The antibody covered one face of its target, where a strand runs into a loop and then a helix, and where a second helix lies alongside. The target is a PqqD family protein from Clostridiaceae, and the sequence shown may be one domain of it. Every structure and every binding outcome described here was computed; nothing was measured.

Target sequence: MEVFSMVRNVYKRNILYRIRKLDNRNILFGPSHCLELNELALLIWNNLNGENNTEYLINLIQSQYEEIDKETIEKDILDFIEGLADKNIINACV

Starting antibody, heavy chain (HC) and light chain (LC): VH: QVQLKQSGPGLVQPSQSLSITCTVSGFPLNLYVIHWVRQSPGKGLEWLGVIYDDGDTDYNTPFTSRLSINKDNSKSQVFFKMNSLQSNDTAIYYCARGTLVLYTYLAYWGQGTLVTVSA VL: DILLTQSPVILSVSPGERVSFSCRASQSIYDNLHWYQQRTNGSPRLLIKYANRLADGIPSRFSGSGSGTDFTLSINSVESEDIADYYCQQGDQLPFTFGAGTKLELK

In silico complex, binder last:
Amino acid sequence: MEVFSMVRNVYKRNILYRIRKLDNRNILFGPSHCLELNELALLIWNNLNGENNTEYLINLIQSQYEEIDKETIEKDILDFIEGLADKNIINACV
Amino acid sequence: QVQLKQSGPGLVQPSQSLSITCTVSGFPLNLYVIHWVRQSPGKGLEWLGVIYDDGDTDYNTPFTSRLSINKDNSKSQVFFKMNSLQSNDTAIYYCARGTLVLYTYLAYWGQGTLVTVSA
Amino acid sequence: DILLTQSPVILSVSPGERVSFSCRASQSIYDNLHWYQQRTNGSPRLLIKYANRLADGIPSRFSGSGSGTDFTLSINSVESEDIADYYCQQGDQLPFTFGAGTKLELK
């Protein structure tokens, strides 16, 4: 029913973190954390540029993966983003 | 909704093979990873391996010679096979879905498959 | 492999009491420590992710704290439905490893 306001946050990558590709694995590397991301997470990471809200990211992913249910991917994207924000790997924009 | 349903349960003779099918719904297997964990009285919860979204696998070192994980993305099924079972392999075996970060927590678990290896 | 040591083995409490569960890692795992509840005949249920974040649908009486090597799960007022085994799990590296568990029982 009411879902639009819950996905309006915009996030920006912390400049101290970057992607390094090793043996076809995507490693998000920075001062305090080293995370291995799957290809879907990498797509999300590349679009956390301070301009795209979570709804944009959901729609982007659905345009490339038509078989994914929107409610499922929304939950997974929000969980991923919350985890990165808690680690200061990304920051919420005002 | 995300669900993982396992084939169940099994009585296995020593040295025989174990096969478990984990059928998933609510997400596509080509975008998510599936972990396998067992729980036994002797060793508690023990991570066994993972099959990645691209079909690659990693196995816990003690199991590398006898564990095989495969999947069929179009059928939403993951296939767990372990050879040469012995009595200490008696356990409940679980499949569980990973997250978009490959090394995290396991929020979605199958119901478990009790496997008893006769003495 | 990263060893997780849980203590105590058994906690016996009365309803309404506050309880704490300890998990100690053999090396720093930063905040990559997760807690699970397992009731009799149930699958593990995620309670706390990344040391201190409540998982979806988990009551606010549960909380987690810690970082590095020392971690705590707390229930601020135990209810009868909380009777279960509690496990910690590190997700910092493969293989994932679990603590041996703490059993919570009513006195």

Residues are numbered sequentially along each chain. The target surface was mixed. L35, L37, L40, F80 and I68 offered greasy patches, while E36, D76, D79, E82 and D86 made much of the rest acidic, with K75 and K87 as basic exceptions. In the starting antibody, HC L100, V101 and L102 lay against the strand and helices, and HC R97 paired with D76. On the LC side, K49 and R53 faced acids, while D31 and D56 faced the two lysines. This antibody was the first baseline, and each design was compared with the baseline of its moment.

### Design 1: HC position 28, LC position 53

The substitutions were P to I at HC position 28 and R to Y at LC position 53. P28 rested on the target's I68. R53 lay against E82 and D86 and formed a salt bridge with D86. The variant's predicted affinity probably sank below the baseline, which was kept. Neither new residue could be placed with confidence. Tyrosine lacks arginine's positive charge, which may have cost something beside those acids, but the pair was not separated.

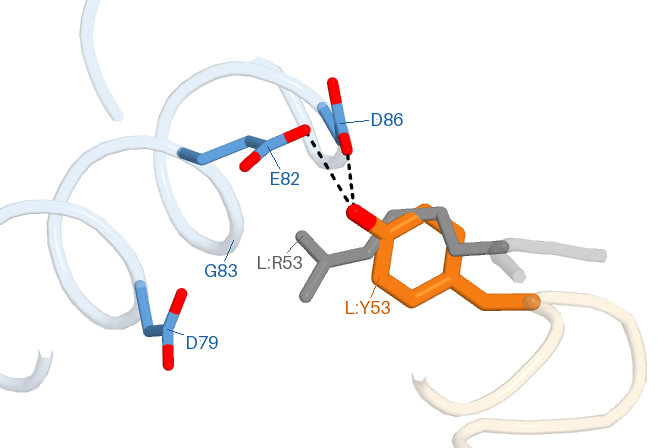
R to Y at LC position 53, old side chain gray and new one orange, near target residues D79, E82, G83 and D86 in blue. Throughout, dashed lines are the polar contacts of just the one model drawn; the discussion ignores those that don't recur across predictions.

### Design 2: HC position 102

The substitution was L to W at HC position 102. L102 shared a backbone-to-backbone hydrogen bond with the target's E36 and packed against E36 and L37. Predicted binding after this change deteriorated sharply, and the baseline stayed. The model gave no trustworthy placement for W102, so its contacts are unknown. Tryptophan's much larger side chain may simply have been too big for the space.

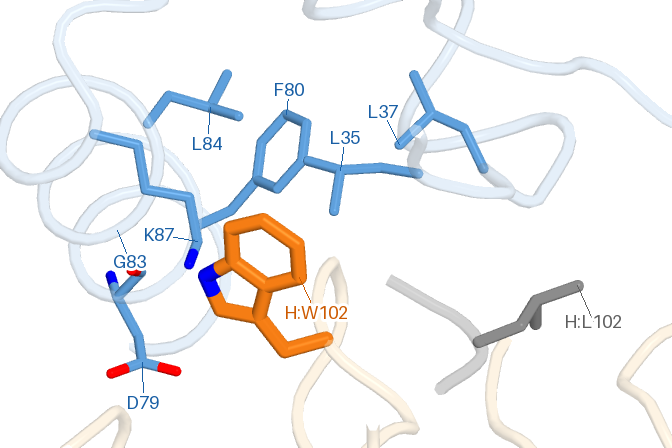
L to W at HC position 102, laid onto the earlier design's pose, near target residues L35, L37, D79, F80, G83, L84 and K87.

### Design 3: LC position 30

The substitution was Y to I at LC position 30. Y30 only brushed the target's S32. With it, the binder ended up binding far better by prediction, and this design became the baseline. I30 itself made no lasting contact. The changes appeared on the HC: Q1 gained a backbone hydrogen bond to D69, V2 packed on T72 and Y32 on L40, while Y103 lost its hydrogen bond to E36. These contacts do not explain how a distant LC substitution produced so large a gain.

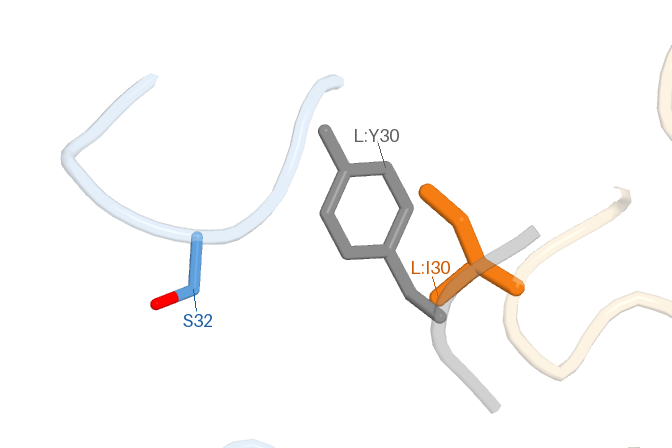
Y to I at LC position 30, near target residue S32.

### Design 4: HC positions 102 and 103

The substitutions were L to V at HC position 102 and Y to L at HC position 103. L102 held its backbone hydrogen bond with E36 and packed on that residue; Y103 made only slight contact with R25 and E36. The complex with the target was predicted to be more stable, and both substitutions were carried into a new baseline. V102 kept the backbone bond and packed on E36, L37 and N38. L103 touched nothing steadily, and HC Y52 now packed on R25. The compact valine perhaps fitted well here, though the two changes arrived together.

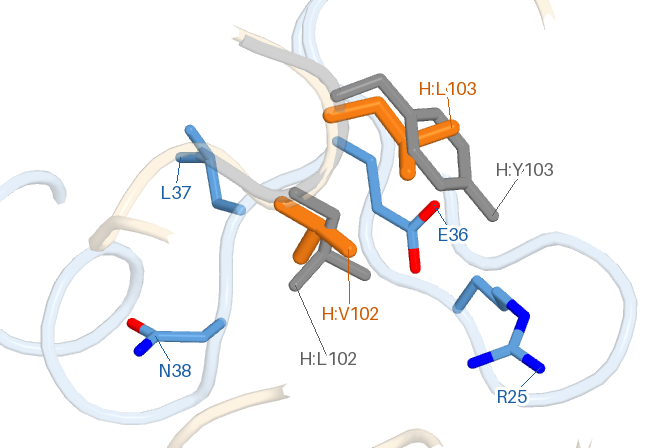
L to V at HC position 102 and Y to L at HC position 103, near target residues R25, E36, L37 and N38.

### Design 5: HC positions 27 and 103

The substitutions were F to Q at HC position 27 and L to Y at HC position 103, the latter restoring the starting residue. Neither F27 nor L103 had a steady contact. Relative to the baseline, the pair seemed to disfavor complex formation in the prediction, so the baseline stood. Q27 hydrogen-bonded to D69 and T72, and Y103 to E36, but the whole pose shifted. HC T99 and L100 gained contacts with D76, N38 and I68, while V2, L31 and Y32 lost theirs with T72, N38 and D76. The new polar contacts perhaps did not repay those losses.

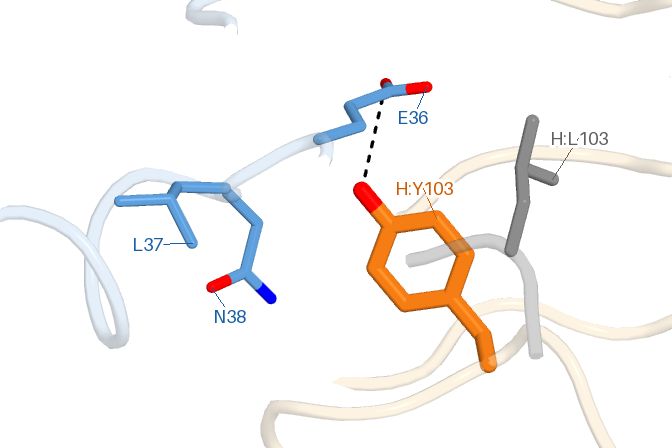
L to Y at HC position 103, with the old binder laid onto the new pose, near target residues E36, L37 and N38.

### Design 6: HC positions 27, 53 and 103

The substitutions were F to Q at HC position 27, D to E at position 53 and L to Y at position 103. None of the three old residues held a steady target contact. Summary by prediction: a severe setback, with the baseline unchanged. The pose shifted as in design 5, Q27 and Y103 again bonded to D69, T72 and E36, and E53 added a hydrogen bond to N38. Only E53 separated this design from design 5, so it appeared unhelpful in this company despite its new bond.

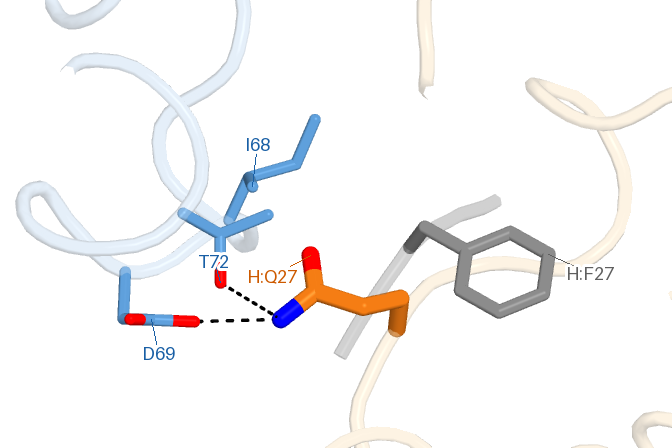
F to Q at HC position 27, near target residues I68, D69 and T72.

### Design 7: HC positions 101 and 102, LC position 93

The substitutions were V to R at HC position 101, V to L at HC position 102 and Q to S at LC position 93. V101 packed on L35 and F80, V102 bonded and packed along E36, L37 and N38, and Q93 touched nothing steadily. The variant's predicted affinity probably sank far below the baseline, which remained. L102 repeated valine's contacts and S93 made none. R101 still lay on L35 and F80 but brought its charge close to K87. That like-charge pairing on a greasy patch is a plausible cause, though not an isolated one.

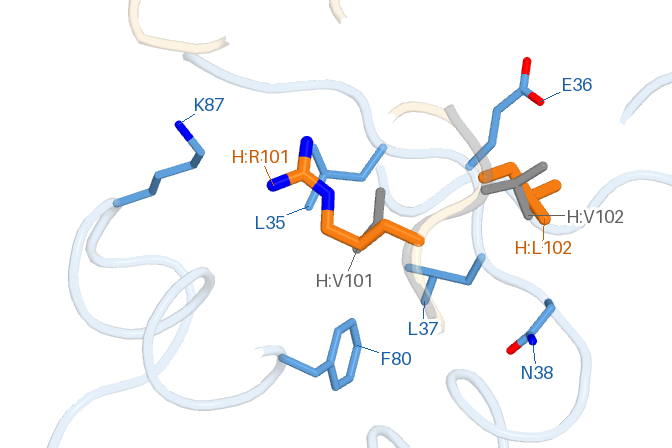
V to R at HC position 101 and V to L at HC position 102, near target residues L35, E36, L37, N38, F80 and K87.

### Design 8: HC position 27

The substitution was F to Q at HC position 27, this time alone. F27 had no steady contact to lose. Predicted binding deteriorated badly, and the baseline was retained. Q27 hydrogen-bonded to D69 and packed on T72, yet the pose shifted and the contacts of V2, L31 and Y32 seen in the baseline disappeared again. A new hydrogen bond was apparently not enough to pay for that rearrangement.

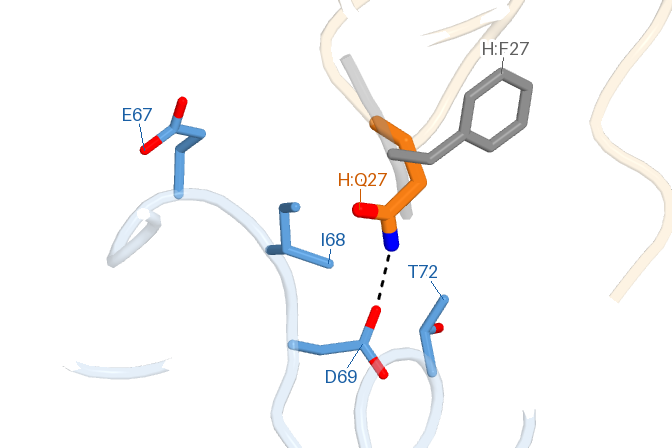
F to Q at HC position 27, near target residues E67, I68, D69 and T72.

### Design 9: HC positions 52 and 97

The substitutions were Y to H at HC position 52 and R to S at HC position 97. Y52 packed on R25, and R97 formed a salt bridge with D76. The binder ended up binding far worse by prediction, so neither substitution was kept. H52 hydrogen-bonded to R25, but S97 reached nothing steadily, and Y32 also lost its bond to D76. Serine has no charge to offer D76, which may be part of the cost.

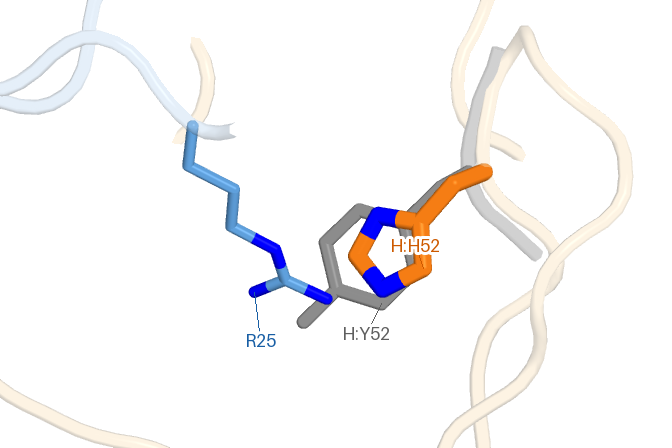
Y to H at HC position 52, near target residue R25.

### Design 10: HC position 103

The substitution was L to Y at HC position 103 alone. L103 had no steady contact. The complex was predicted to be much less stable, and the baseline held. Y103 hydrogen-bonded to E36, while V102 no longer packed on N38, nor LC R53 on D86. The contacts only partly explain so large a drop. The comparison does suggest that, beside V102, leucine at 103 mattered to the gain of design 4.

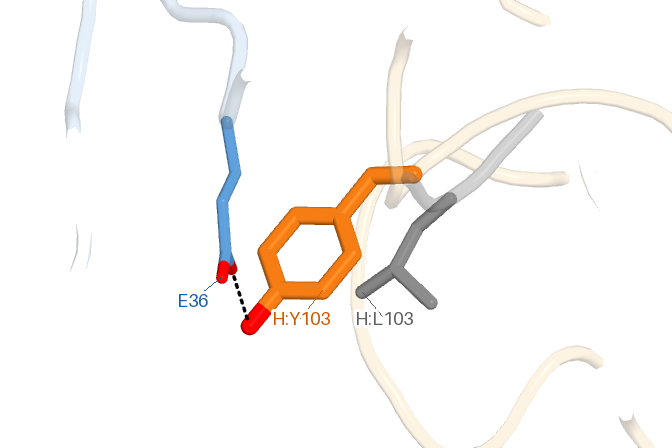
L to Y at HC position 103, near target residue E36.

### Design 11: HC position 53

The substitution was D to E at HC position 53. D53 made no steady contact. Relative to the baseline, the change seemed to leave predicted complex formation unaffected, and the baseline was not replaced. E53 grazed N38 and E39 without settling on either. The two side chains carry the same charge and differ mainly in length, which fits a neutral result.

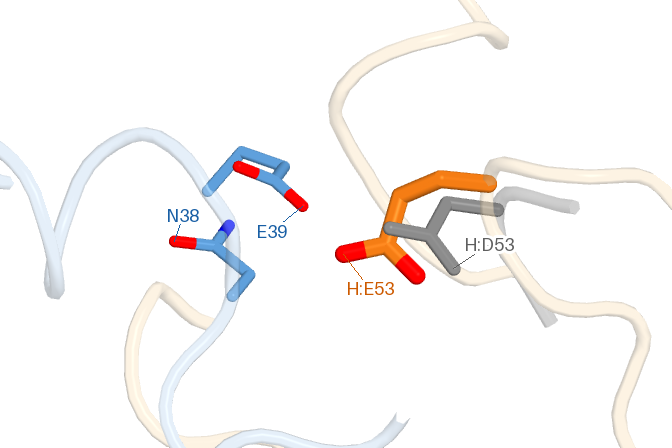
D to E at HC position 53, near target residues N38 and E39.

### Design 12: HC positions 30 and 101

The substitutions were N to S at HC position 30 and V to D at HC position 101. N30 grazed E67, and V101 packed on L35 and F80. Summary by prediction: a large setback, with the baseline kept. S30 made no steady contact. D101 still lay on L35 and F80, where a negative charge probably suited the greasy surface poorly.

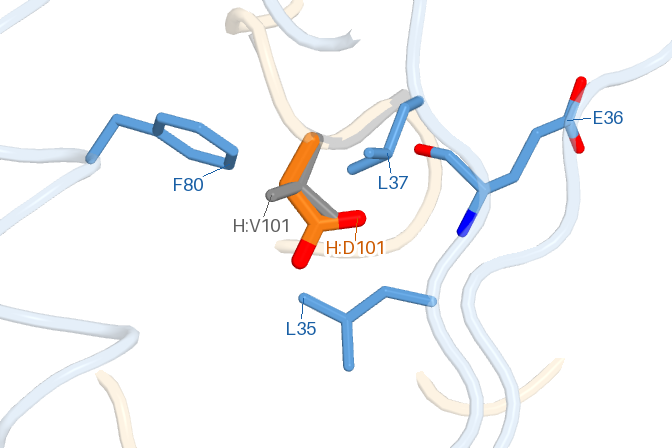
V to D at HC position 101, near target residues L35, E36, L37 and F80.

### Design 13: HC position 100

The substitution was L to Y at HC position 100. L100 shared a backbone-to-backbone hydrogen bond with N38 and packed on N38, L40, D76 and F80. The variant's predicted affinity probably sank far below the baseline, which stayed. Y100 kept the backbone bond and touched even more of the helices, adding A41, I44 and I77. More contact did not mean better predicted binding; the bulkier ring may have fitted only under strain.

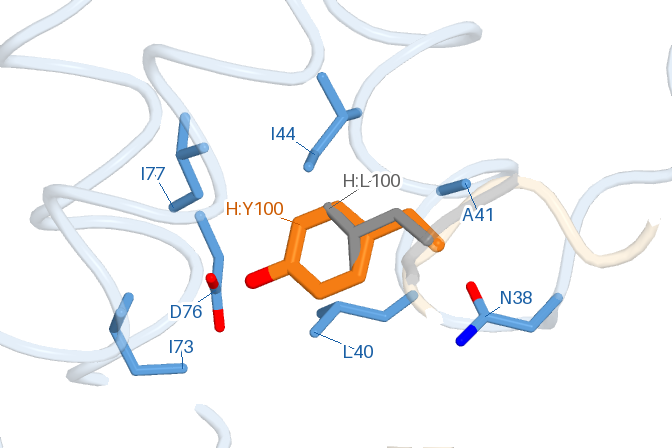
L to Y at HC position 100, near target residues N38, L40, A41, I44, I73, D76 and I77.

### Design 14: HC positions 53 and 103

The substitutions were D to E at HC position 53 and L to Y at HC position 103. Neither old residue had a steady contact. Predicted binding deteriorated strongly, and the baseline remained. No reliable placement emerged for either new residue, so the contacts offer no explanation. The result does match the drop seen with Y103 alone.

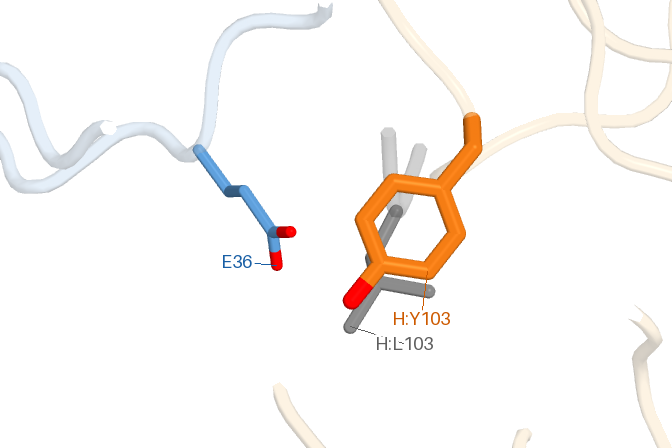
L to Y at HC position 103, laid onto the earlier design's pose, near target residue E36.

### Design 15: HC positions 27, 58 and 103

The substitutions were F to Q at HC position 27, D to R at position 58 and L to Y at position 103. None of the old residues held a steady contact. The binder ended up binding better by prediction, and all three substitutions entered the new baseline. Q27 bonded to D69 and T72, and Y103 to E36 and the backbone of N38. R58 formed a salt bridge with D23, despite sitting near the like-charged R25, to which HC D54 now paired. The pose shifted again, but here R58 was the only difference from design 5, so its attraction to D23 probably helped turn a loss into a gain.

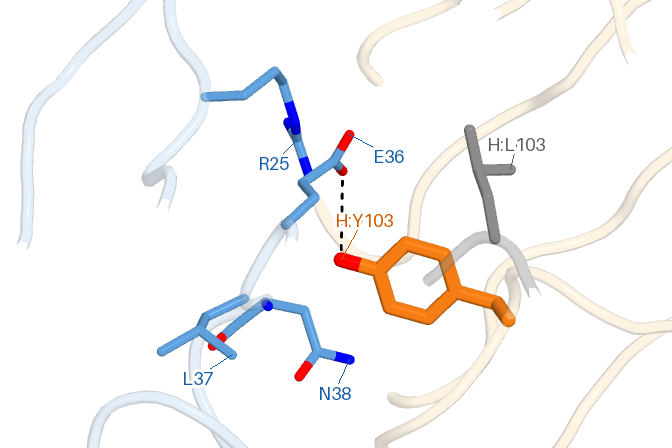
L to Y at HC position 103, near target residues R25, E36, L37 and N38.

### What this target wants from a binder

Design 15 was the overall best, predicted to bind far better than the starting antibody. It differs from the start by I30 on the LC and by Q27, R58 and V102 on the HC; HC position 103 is tyrosine again.

Best design, HC and LC: VH: QVQLKQSGPGLVQPSQSLSITCTVSGQPLNLYVIHWVRQSPGKGLEWLGVIYDDGDTRYNTPFTSRLSINKDNSKSQVFFKMNSLQSNDTAIYYCARGTLVVYTYLAYWGQGTLVTVSA VL: DILLTQSPVILSVSPGERVSFSCRASQSIIDNLHWYQQRTNGSPRLLIKYANRLADGIPSRFSGSGSGTDFTLSINSVESEDIADYYCQQGDQLPFTFGAGTKLELK

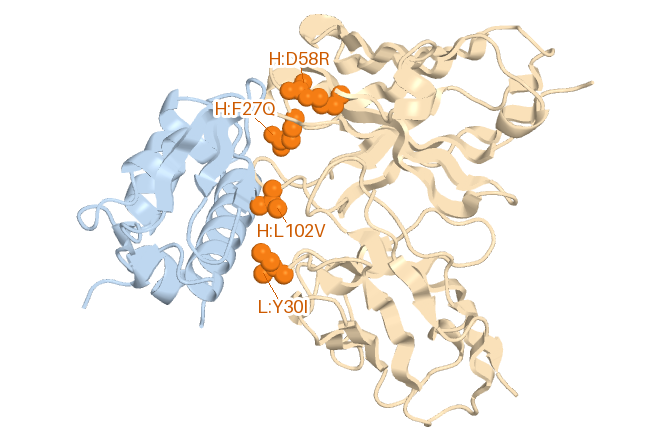
The whole complex of the best design, target pale blue and binder pale orange, with the side chains that differ from the start as orange spheres.

The predictions favor matching charge to charge around the rim. HC R58 suits D23, while HC D54 and D56 suit R25. On the LC, K49 and R53 face the acids D79, E82 and D86, and D31 and D56 answer K87 and K75.

In the center they favor modest greasy side chains. Leucine at HC position 100 outdid tyrosine, and valine at 101 is the safer choice, since both charged replacements coincided with large losses, though always alongside other changes. At 102, tryptophan fared far worse than leucine, and valine appeared in the better designs, though its own share was never isolated.

HC positions 27 and 103 depend on their partners. Q27 and Y103 each hurt alone and were still unfavorable together, but were favorable once R58 joined them. Glutamate at HC position 53 offered nothing alone and seemed harmful beside Q27 and Y103. Isoleucine at LC position 30 is worth keeping, although its contacts do not say why. Above all, the predictions warn against judging a substitution by the contacts it adds: several gained hydrogen bonds or packing and still lost ground.